Scientist: What is the target?

Colleague: A bacterial protein containing a DUF2442 domain, though our sequence may be just one domain of it.

Scientist: We have this target sequence: MLHEIVRVSALPKYRLKIEFRDGVSGTIDLSGELYGEVFRPLRDEAFFRQVKVDEFGAVAWPNGADLAPDALYAEITGAALPRRQPEPGSQEGPAPRR

The starting binder is a nanobody, numbered sequentially along its chain: QVQLVESGGGLVQAGGSLTLSCVASGRTSSIYGTGWFRQAPGKEREFVAAIRSDGDYTNYADSVKGRFTISRDDAKNTVYLQMNSLKPEETAVYYCAAKVLRGYLRFSQSPLYWGQGTQVTVSS

Modelled complex:
């Protein structure tokens, strides 16, 4: 079943509070992951706080960085990650480091 | 690469109905969700409705709830927007957009691909 996020809140030290419609909630720590062109700008706390749930239900920042709800739900609950089909030819991995 | 083509726009009287279609082609298995946005002359583009590719998540702008319904037909790679009880202020170019999954880990950048738009005109 789809894991809908109803609220995302920016917390100090590059953390997010995530709340799901089914009552699951938890904290996600991004502090070790803000590298590369897409995620380095999130190191600016003012920019980090601009996080929102976008129109498609993803956690997103104005520069297009995003976090998938299914991945966040799996991390918070310890559940197996449901796979989404990546764009053909794509290599999965973290954002490029700088 | 994903290409989107909208159709179904046209002229309708206030209170009338239209169905918009958005046909996707290319790497459609990468689509995370598809939505509709609209832009009236002199205004910023605004969100109308979205549906995820798994079909369970839908989202509507408050201004269209109860009157518009988004749906999809996976066999045709098509997303529909049924618009009922149309109002003159809903005159706009309606754009289809698809959010494409670029990675399977939680941090990524998932671009939007846009169609060319279809004109909807609601007369008084």
């Amino acid at each position: 079943m789809l894991h809908e996020i109803v609220r995302v809140s920016a917390l100090p030290k590059y953390r997010l509070k995530i709340e799901f419609r089914d009552g699951v909630s938890g904290t996600i720590d991004l502090s070790g992951e803000l590298y590369g062109e897409v995620f380095r700008p999130l190191r600016d706390e003012a920019f980090f706080r601009q996080v929102k749930v976008d129109e498609f239900g993803a956690v997103a920042w104005p520069n297009g960085a995003d976090l998938a709800p299914d991945a966040l739900y799996a991390e918070i609950t310890g559940a197996a990650l449901p796979r989404r089909q990546p764009e053909p030819g794509s290599q999965e991995g973290p954002a490029p480091r700088r | 690469q994903v290409q989107l083509v909208e159709s179904g726009g046209g002229l309708v009287q206030a209170g009338g109905s239209l169905t918009l279609s958005c046909v996707a082609s290319g790497r459609t298995s990468s689509i995370y969700g598809t939505g509709w946005f609209r832009q009236a002359p002199g205004k910023e583009r605004e969100f109308v409705a979205a549906i995820r590719s798994d079909g369970d998540y839908t989202n509507y702008a408050d201004s269209v709830k109860g009157r518009f319904t988004i749906s999809r037909d996976d066999a045709k790679n098509t997303v529909y927007l049924q618009m009922n009880s149309l109002k003159p202020e809903e005159t706009a170019v309606y754009y289809c957009a698809a959010k494409v999954l670029r990675g399977y880990l939680r941090f990524s950048q998932s671009p939007l691909y846009w169609g060319q738009g279809t004109q909807v005109t609601v007369s008084s």

What is the site like?

Colleague: It spans helices, strands and loops, mixing acidic target residues such as E33, E55, D66 and E75 with hydrophobic ones such as V38, F39, F56 and L67. Every structure and binding outcome we discuss comes from a prediction model, not from measurement.

Scientist: Each design mutates the template, our best binder so far, and is compared with it. Take F107L+Q109F in CDR3. F107 rests against target E33, F39, L67 and P94, and Q109 against target V38.

Colleague: By the model, this design is more likely to bind, and it becomes the template. L107 keeps all those partners except P94, while F109 covers target V38 and G64. A ring may suit that nonpolar patch better than an amide, but this pair alone cannot apportion credit.

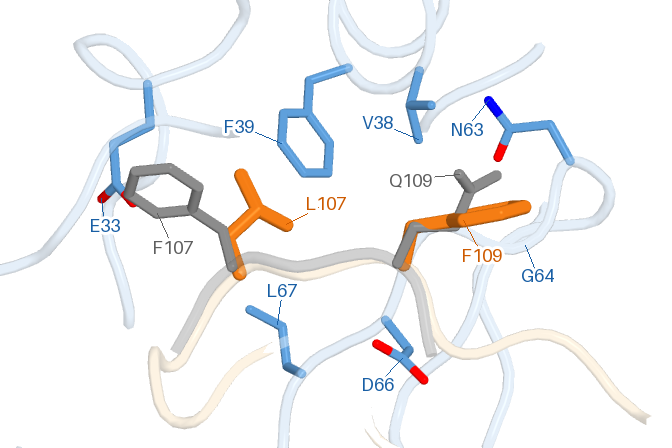
F107L+Q109F near target V38, F39, G64 and L67, with old side chains gray, new ones orange and target residues blue. The close-ups each come from a single predicted structure, whose polar contacts are dashed; some don't hold up in repeat predictions, and the text doesn't count them.

Scientist: What about Y57H+Y104I? In CDR2, Y57 lies against target E4, F56 and G57. In CDR3, Y104 only grazes target P86 and Q91.

Colleague: The predicted chance of binding is about the same, so the template stays. H57 hydrogen-bonds to target E4 but leaves F56 and G57, and I104 just brushes target L81. The new bond may offset the lost packing.

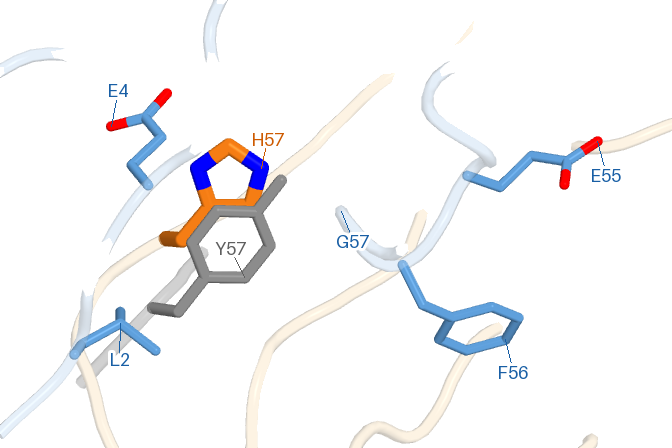
Y57H with target E4, F56 and G57.

Scientist: And L105M, in CDR3, where the leucine touches target A95?

Colleague: The model sees no real difference, and we keep leucine. M105 has no lasting target contact, which suggests that touching A95 is worth little.

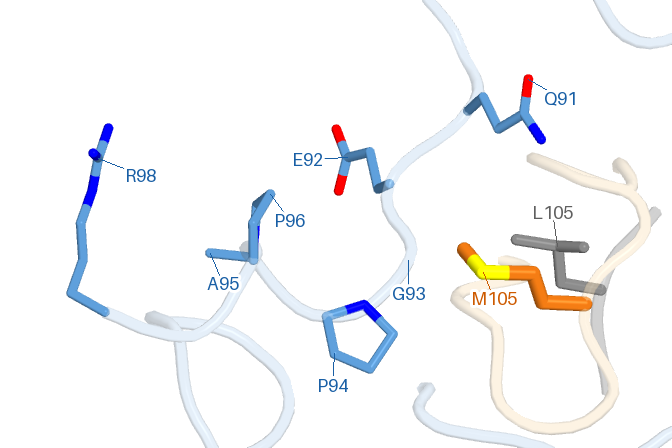
L105M beside target P94, A95 and P96.

Scientist: Consider G33F+R102Q. G33, in CDR1, skims target F56, and R102, in CDR3, skims target S90 and Q91.

Colleague: That design is far less likely to bind, by the model, and is dropped. It cannot be placed confidently on the target, so there are no contacts to read. A ring may not fit where glycine sat, though either mutation could be responsible.

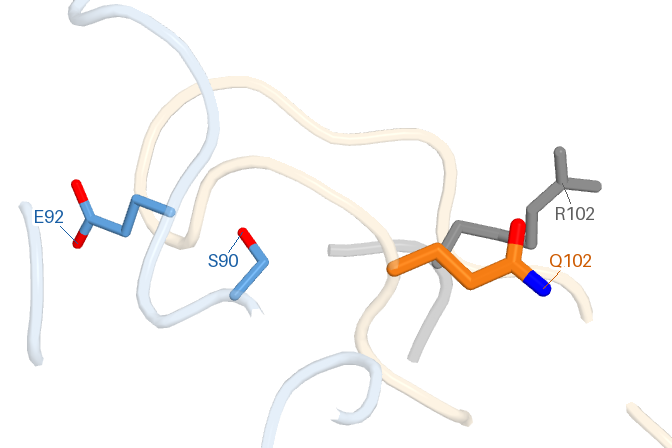
R102Q near target S90 and E92.

Scientist: How does R102G+Y104R fare? Both old residues have only glancing contacts, R102 with target S90 and Q91, Y104 with target P86 and Q91.

Colleague: It is about as likely to bind as the template, by the model, and is not kept. G102 makes no steady contact, while R104 leans on target Q85. Neither original side chain seems essential.

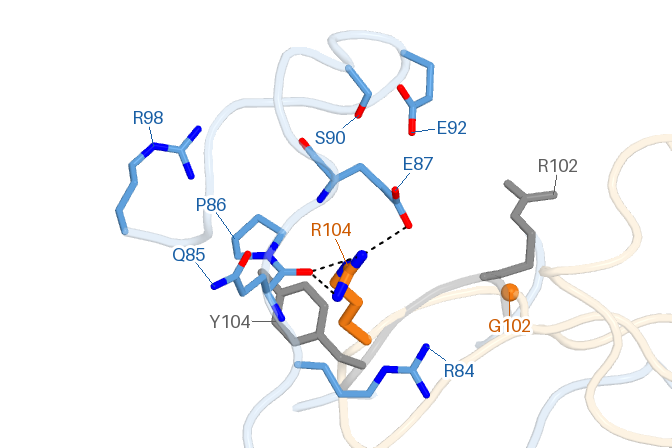
R102G+Y104R with target Q85, P86 and S90.

Scientist: Then I31Y+G103D, in CDR1 and CDR3? Neither old residue holds a contact with the target.

Colleague: The predicted odds of binding hardly move, and neither does the template. Y31 and D103 also stay clear of the target, probably explaining why added bulk and charge are tolerated.

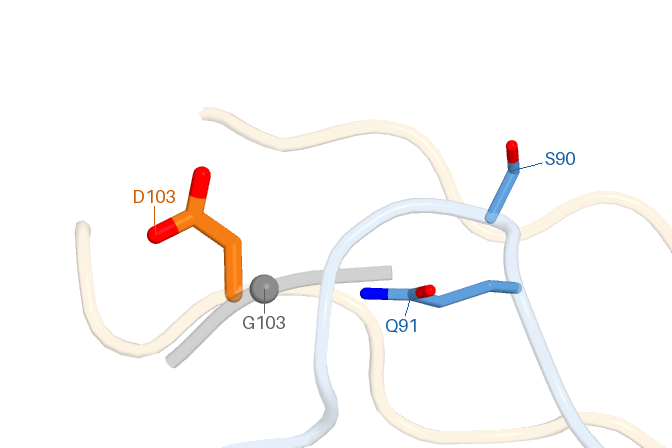
G103D near target S90 and Q91.

Scientist: Next is L105V+R106Y in CDR3. L105 touches target A95. R106 forms salt bridges with target E33 and E75 and hydrogen-bonds to the backbone of target D29.

Colleague: The model makes this one less likely to bind, so we leave it. No reliable pose emerges. I suspect the loss of arginine, since neutral tyrosine cannot form those salt bridges, but the mutations are not separated.

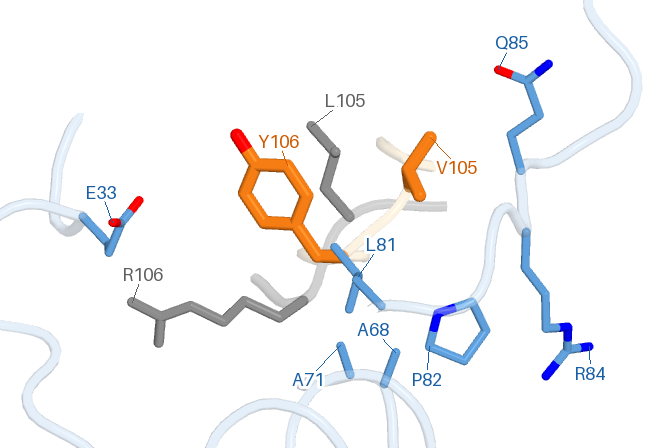
L105V+R106Y with target E33, A68 and A71.

Scientist: What happens with Y32G+Y104L? In the template, CDR1's Y32 sits against target F56, and Y104 brushes target P86 and Q91.

Colleague: Binding becomes more likely, by the model, and this is the new template. Neither new residue holds a target contact, but the pose shifts. Binder R52 trades target L2 for M1 and hydrogen-bonds to the backbone of target F56, while binder D54 bonds to the backbone of target M1. Framework F37 leaves target F56. Removing the tyrosines may let CDR2 settle differently.

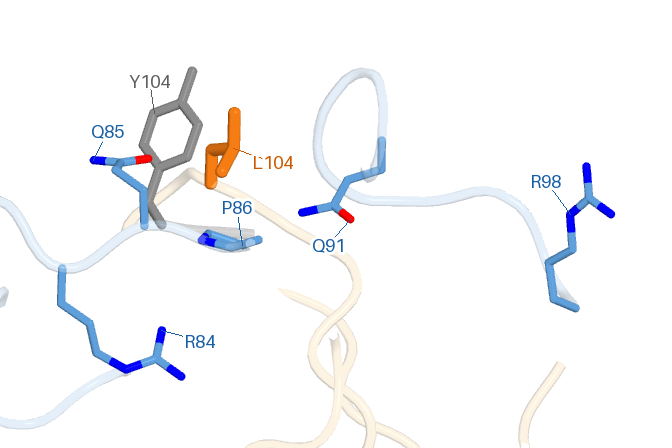
Y104L near target R84, P86 and Q91.

Scientist: Suppose we make L107W. The leucine nestles against target F39 and L67.

Colleague: The design is far less likely to bind, by the model, so leucine stays. W107 reaches target L30, E33, L34, F39, L42, W61 and L67, with a hydrogen bond to E33, and binder R106 gains a backbone bond to target A68. Yet binder R52, D54 and Y57 all lose contacts with target M1. The bulky ring may fill this pocket at CDR2's expense.

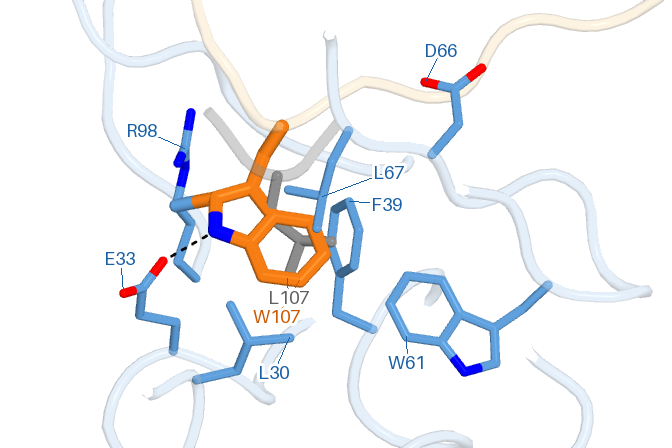
L107W among target L30, E33, F39, W61 and L67.

Scientist: And K99Y+F109G, both in CDR3? K99 makes salt bridges with target D54 and D66 and lies along target F56. F109 covers target V38 and G64.

Colleague: Predicted binding is far less likely, and the pair is discarded. The model finds no trustworthy pose. Losing a positive charge between two aspartates could hurt, as could stripping the ring from V38.

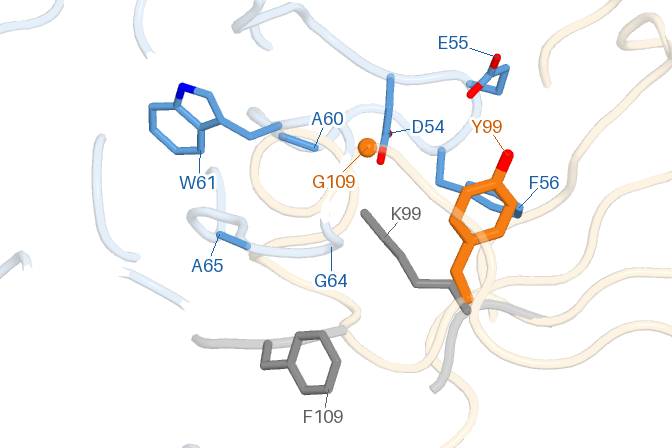
K99Y+F109G laid onto the earlier design's pose, with target D54, F56 and G64.

Scientist: What of T34V+R52S? T34, beside CDR1, grazes target F56. R52, in CDR2, presses on target M1 and hydrogen-bonds to the backbone of target F56.

Colleague: It is less likely to bind, by the model, and the template stands. V34 still grazes F56, but S52 scarcely reaches M1 and loses the hydrogen bond. The pose shifts, bringing binder F37 onto target F56 and binder L104 onto target R84. Serine is probably too short to replace arginine here.

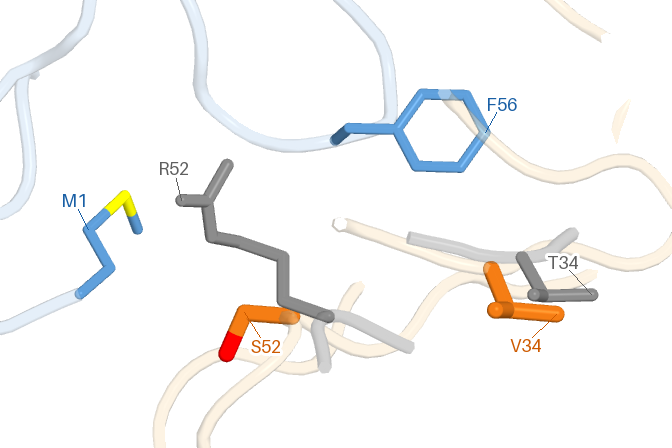
T34V+R52S with target M1 and F56.

Scientist: How about N59D in CDR2? The asparagine hydrogen-bonds to the backbone of target E55.

Colleague: This single mutation leaves the design far less likely to bind, by the model, so N59 stays. No confident placement is found. Aspartate has nearly the same shape, but it lacks the amide's hydrogen-bond donor and would put a negative charge beside a glutamate, which plausibly explains the result.

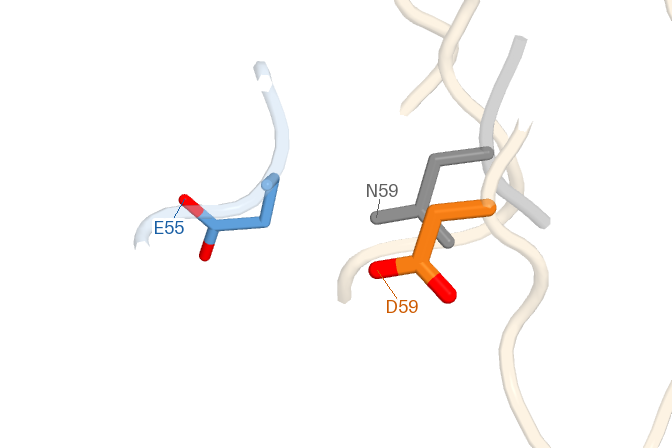
N59D beside target E55.

Scientist: Now G32Y+L107I. G32 has no steady target contact, and L107 sits against target F39 and L67.

Colleague: The model rates it less likely to bind, and it is set aside. Y32 meets target F56 and P69, and I107 adds target E33. As the pose shifts, binder R106 gains target A68 and A71, but binder R52 and D54 lose their hold on target M1, and R52 its bond to F56. That undoes the CDR2 gains seen with Y32G+Y104L, hinting that tyrosine at 32 obstructs them, though isoleucine may contribute.

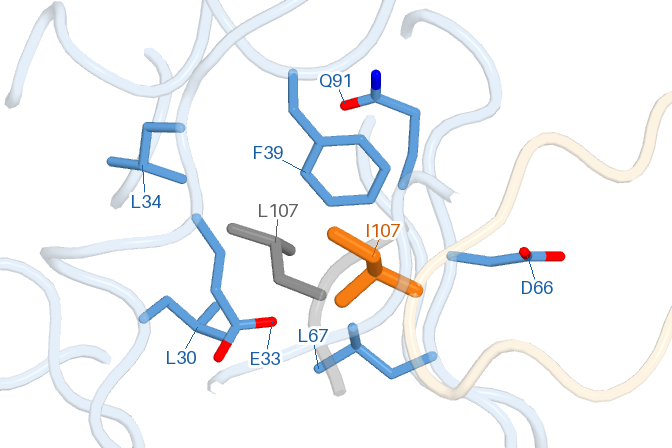
L107I with target E33, F39 and L67.

Scientist: And R102S alone? In the template, the arginine only brushes target P94 and A95.

Colleague: This design is more likely to bind, by the model, and takes over as the template. S102 has no stable target contact, while binder R106 gains a backbone-to-backbone hydrogen bond with target A68. The contacts do not fully explain the gain, especially as glycine here, paired with Y104R, made no difference in an earlier template.

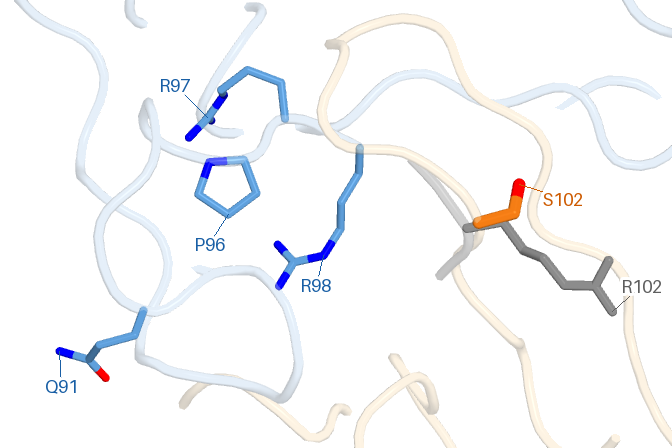
R102S near target Q91, P96, R97 and R98.

Scientist: What does L105G+L107W do? L105 is now free of steady target contacts, and L107 still touches target F39 and L67.

Colleague: It lowers the predicted likelihood of binding, so both leucines remain. G105 makes no lasting contact, and W107 again reaches widely, including target L30, L42 and W61, and hydrogen-bonds to target E33. The pose shifts and framework F37 loses target E55. Tryptophan again seems to disturb the fit elsewhere.

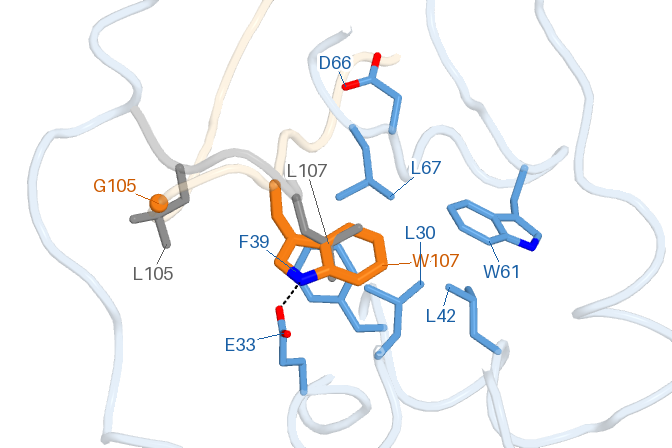
L105G+L107W with target L30, E33, F39, L42 and W61.

Scientist: Take F109Q, which restores the starting residue. The phenylalanine covers target V38 and G64.

Colleague: By the model, the reversion is less likely to bind, and we keep F109. Glutamine touches the same two residues, but the pose shifts, binder R52 loses its packing against target F56, and binder L107 picks up target E33. This isolates a benefit of phenylalanine, probably from burying a nonpolar face against V38.

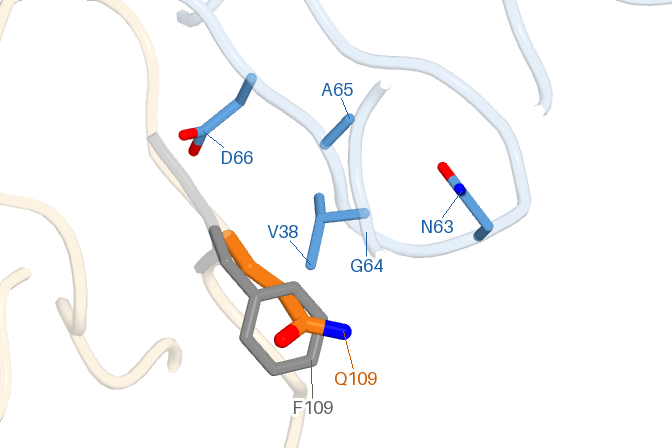
F109Q with target V38 and G64.

Scientist: And L107W+F109Q together, replacing the residues against target F39 and L67 and against target V38 and G64?

Colleague: Binding is far less likely, by the model, and the template is unchanged. There is no dependable pose to inspect. Each mutation is unfavorable alone, so the pair may combine an oversized residue with weaker nonpolar packing.

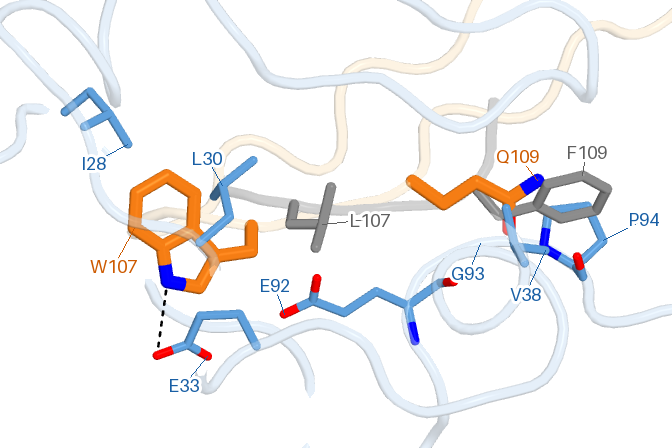
L107W+F109Q near target L30, E33 and V38.

Scientist: What about G55H+Y57V in CDR2? G55 skims target M1, while Y57 spreads across target M1, E4, F56 and G57.

Colleague: The model finds it far less likely to bind, so it is not adopted. H55 meets target L2, but V57 holds no target contact. Binder R52 and D54 lose hydrogen bonds to the backbones of target F56 and M1, respectively. Binder F37 gains target F56, and binder R106 gains target D29 and L72, apparently without compensating. Valine may be too small, or the loop may need its glycine.

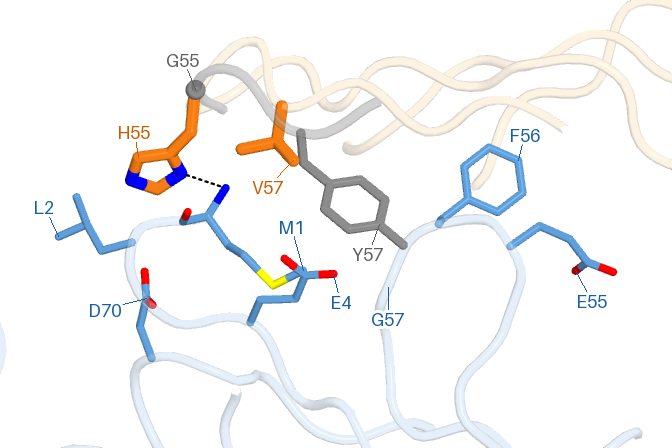
G55H+Y57V with target M1, L2, E4, F56 and G57.

Scientist: Which design comes out best overall?

Colleague: The one carrying Y32G+R102S+Y104L+F107L+Q109F. By the model, it is far more likely to bind than the starting nanobody, although its predicted interface is only moderately confident.

Its sequence is: QVQLVESGGGLVQAGGSLTLSCVASGRTSSIGGTGWFRQAPGKEREFVAAIRSDGDYTNYADSVKGRFTISRDDAKNTVYLQMNSLKPEETAVYYCAAKVLSGLLRLSFSPLYWGQGTQVTVSS

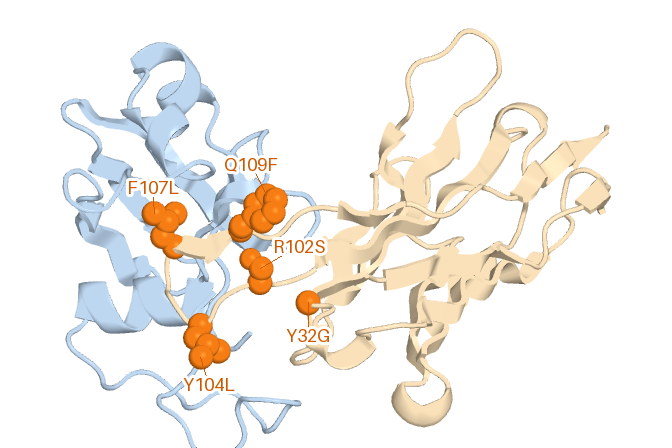
The final complex, with the target pale blue, the binder pale orange and side chains that differ from the start as orange spheres.

Scientist: So what does this target want from a binder?

Colleague: The predictions favor positive charges facing its acidic residues: binder K99 at target D54 and D66, and binder R106 at target E33 and E75. Binder S108 and S110 add hydrogen bonds to target D66, though neither is mutated here. For the nonpolar patches, the model prefers leucine at 107, against target F39 and L67, and phenylalanine at 109, over target V38.

In CDR2, it favors R52, D54 and an aromatic residue at 57 around the target's N-terminus and F56, plus neutral N59 at the backbone of target E55. Glycine at 32 and serine at 102 appear to help indirectly, while 31 and 103 to 105 look fairly tolerant.

The predictions argue against aspartate at 59, glutamine at 109 and tryptophan at 107, despite its extra contacts. With less certainty, because those mutations come in pairs, they also discourage removing the charges at 99 and 106, shrinking 52 or 57, and adding bulk at 32, 33 or 55.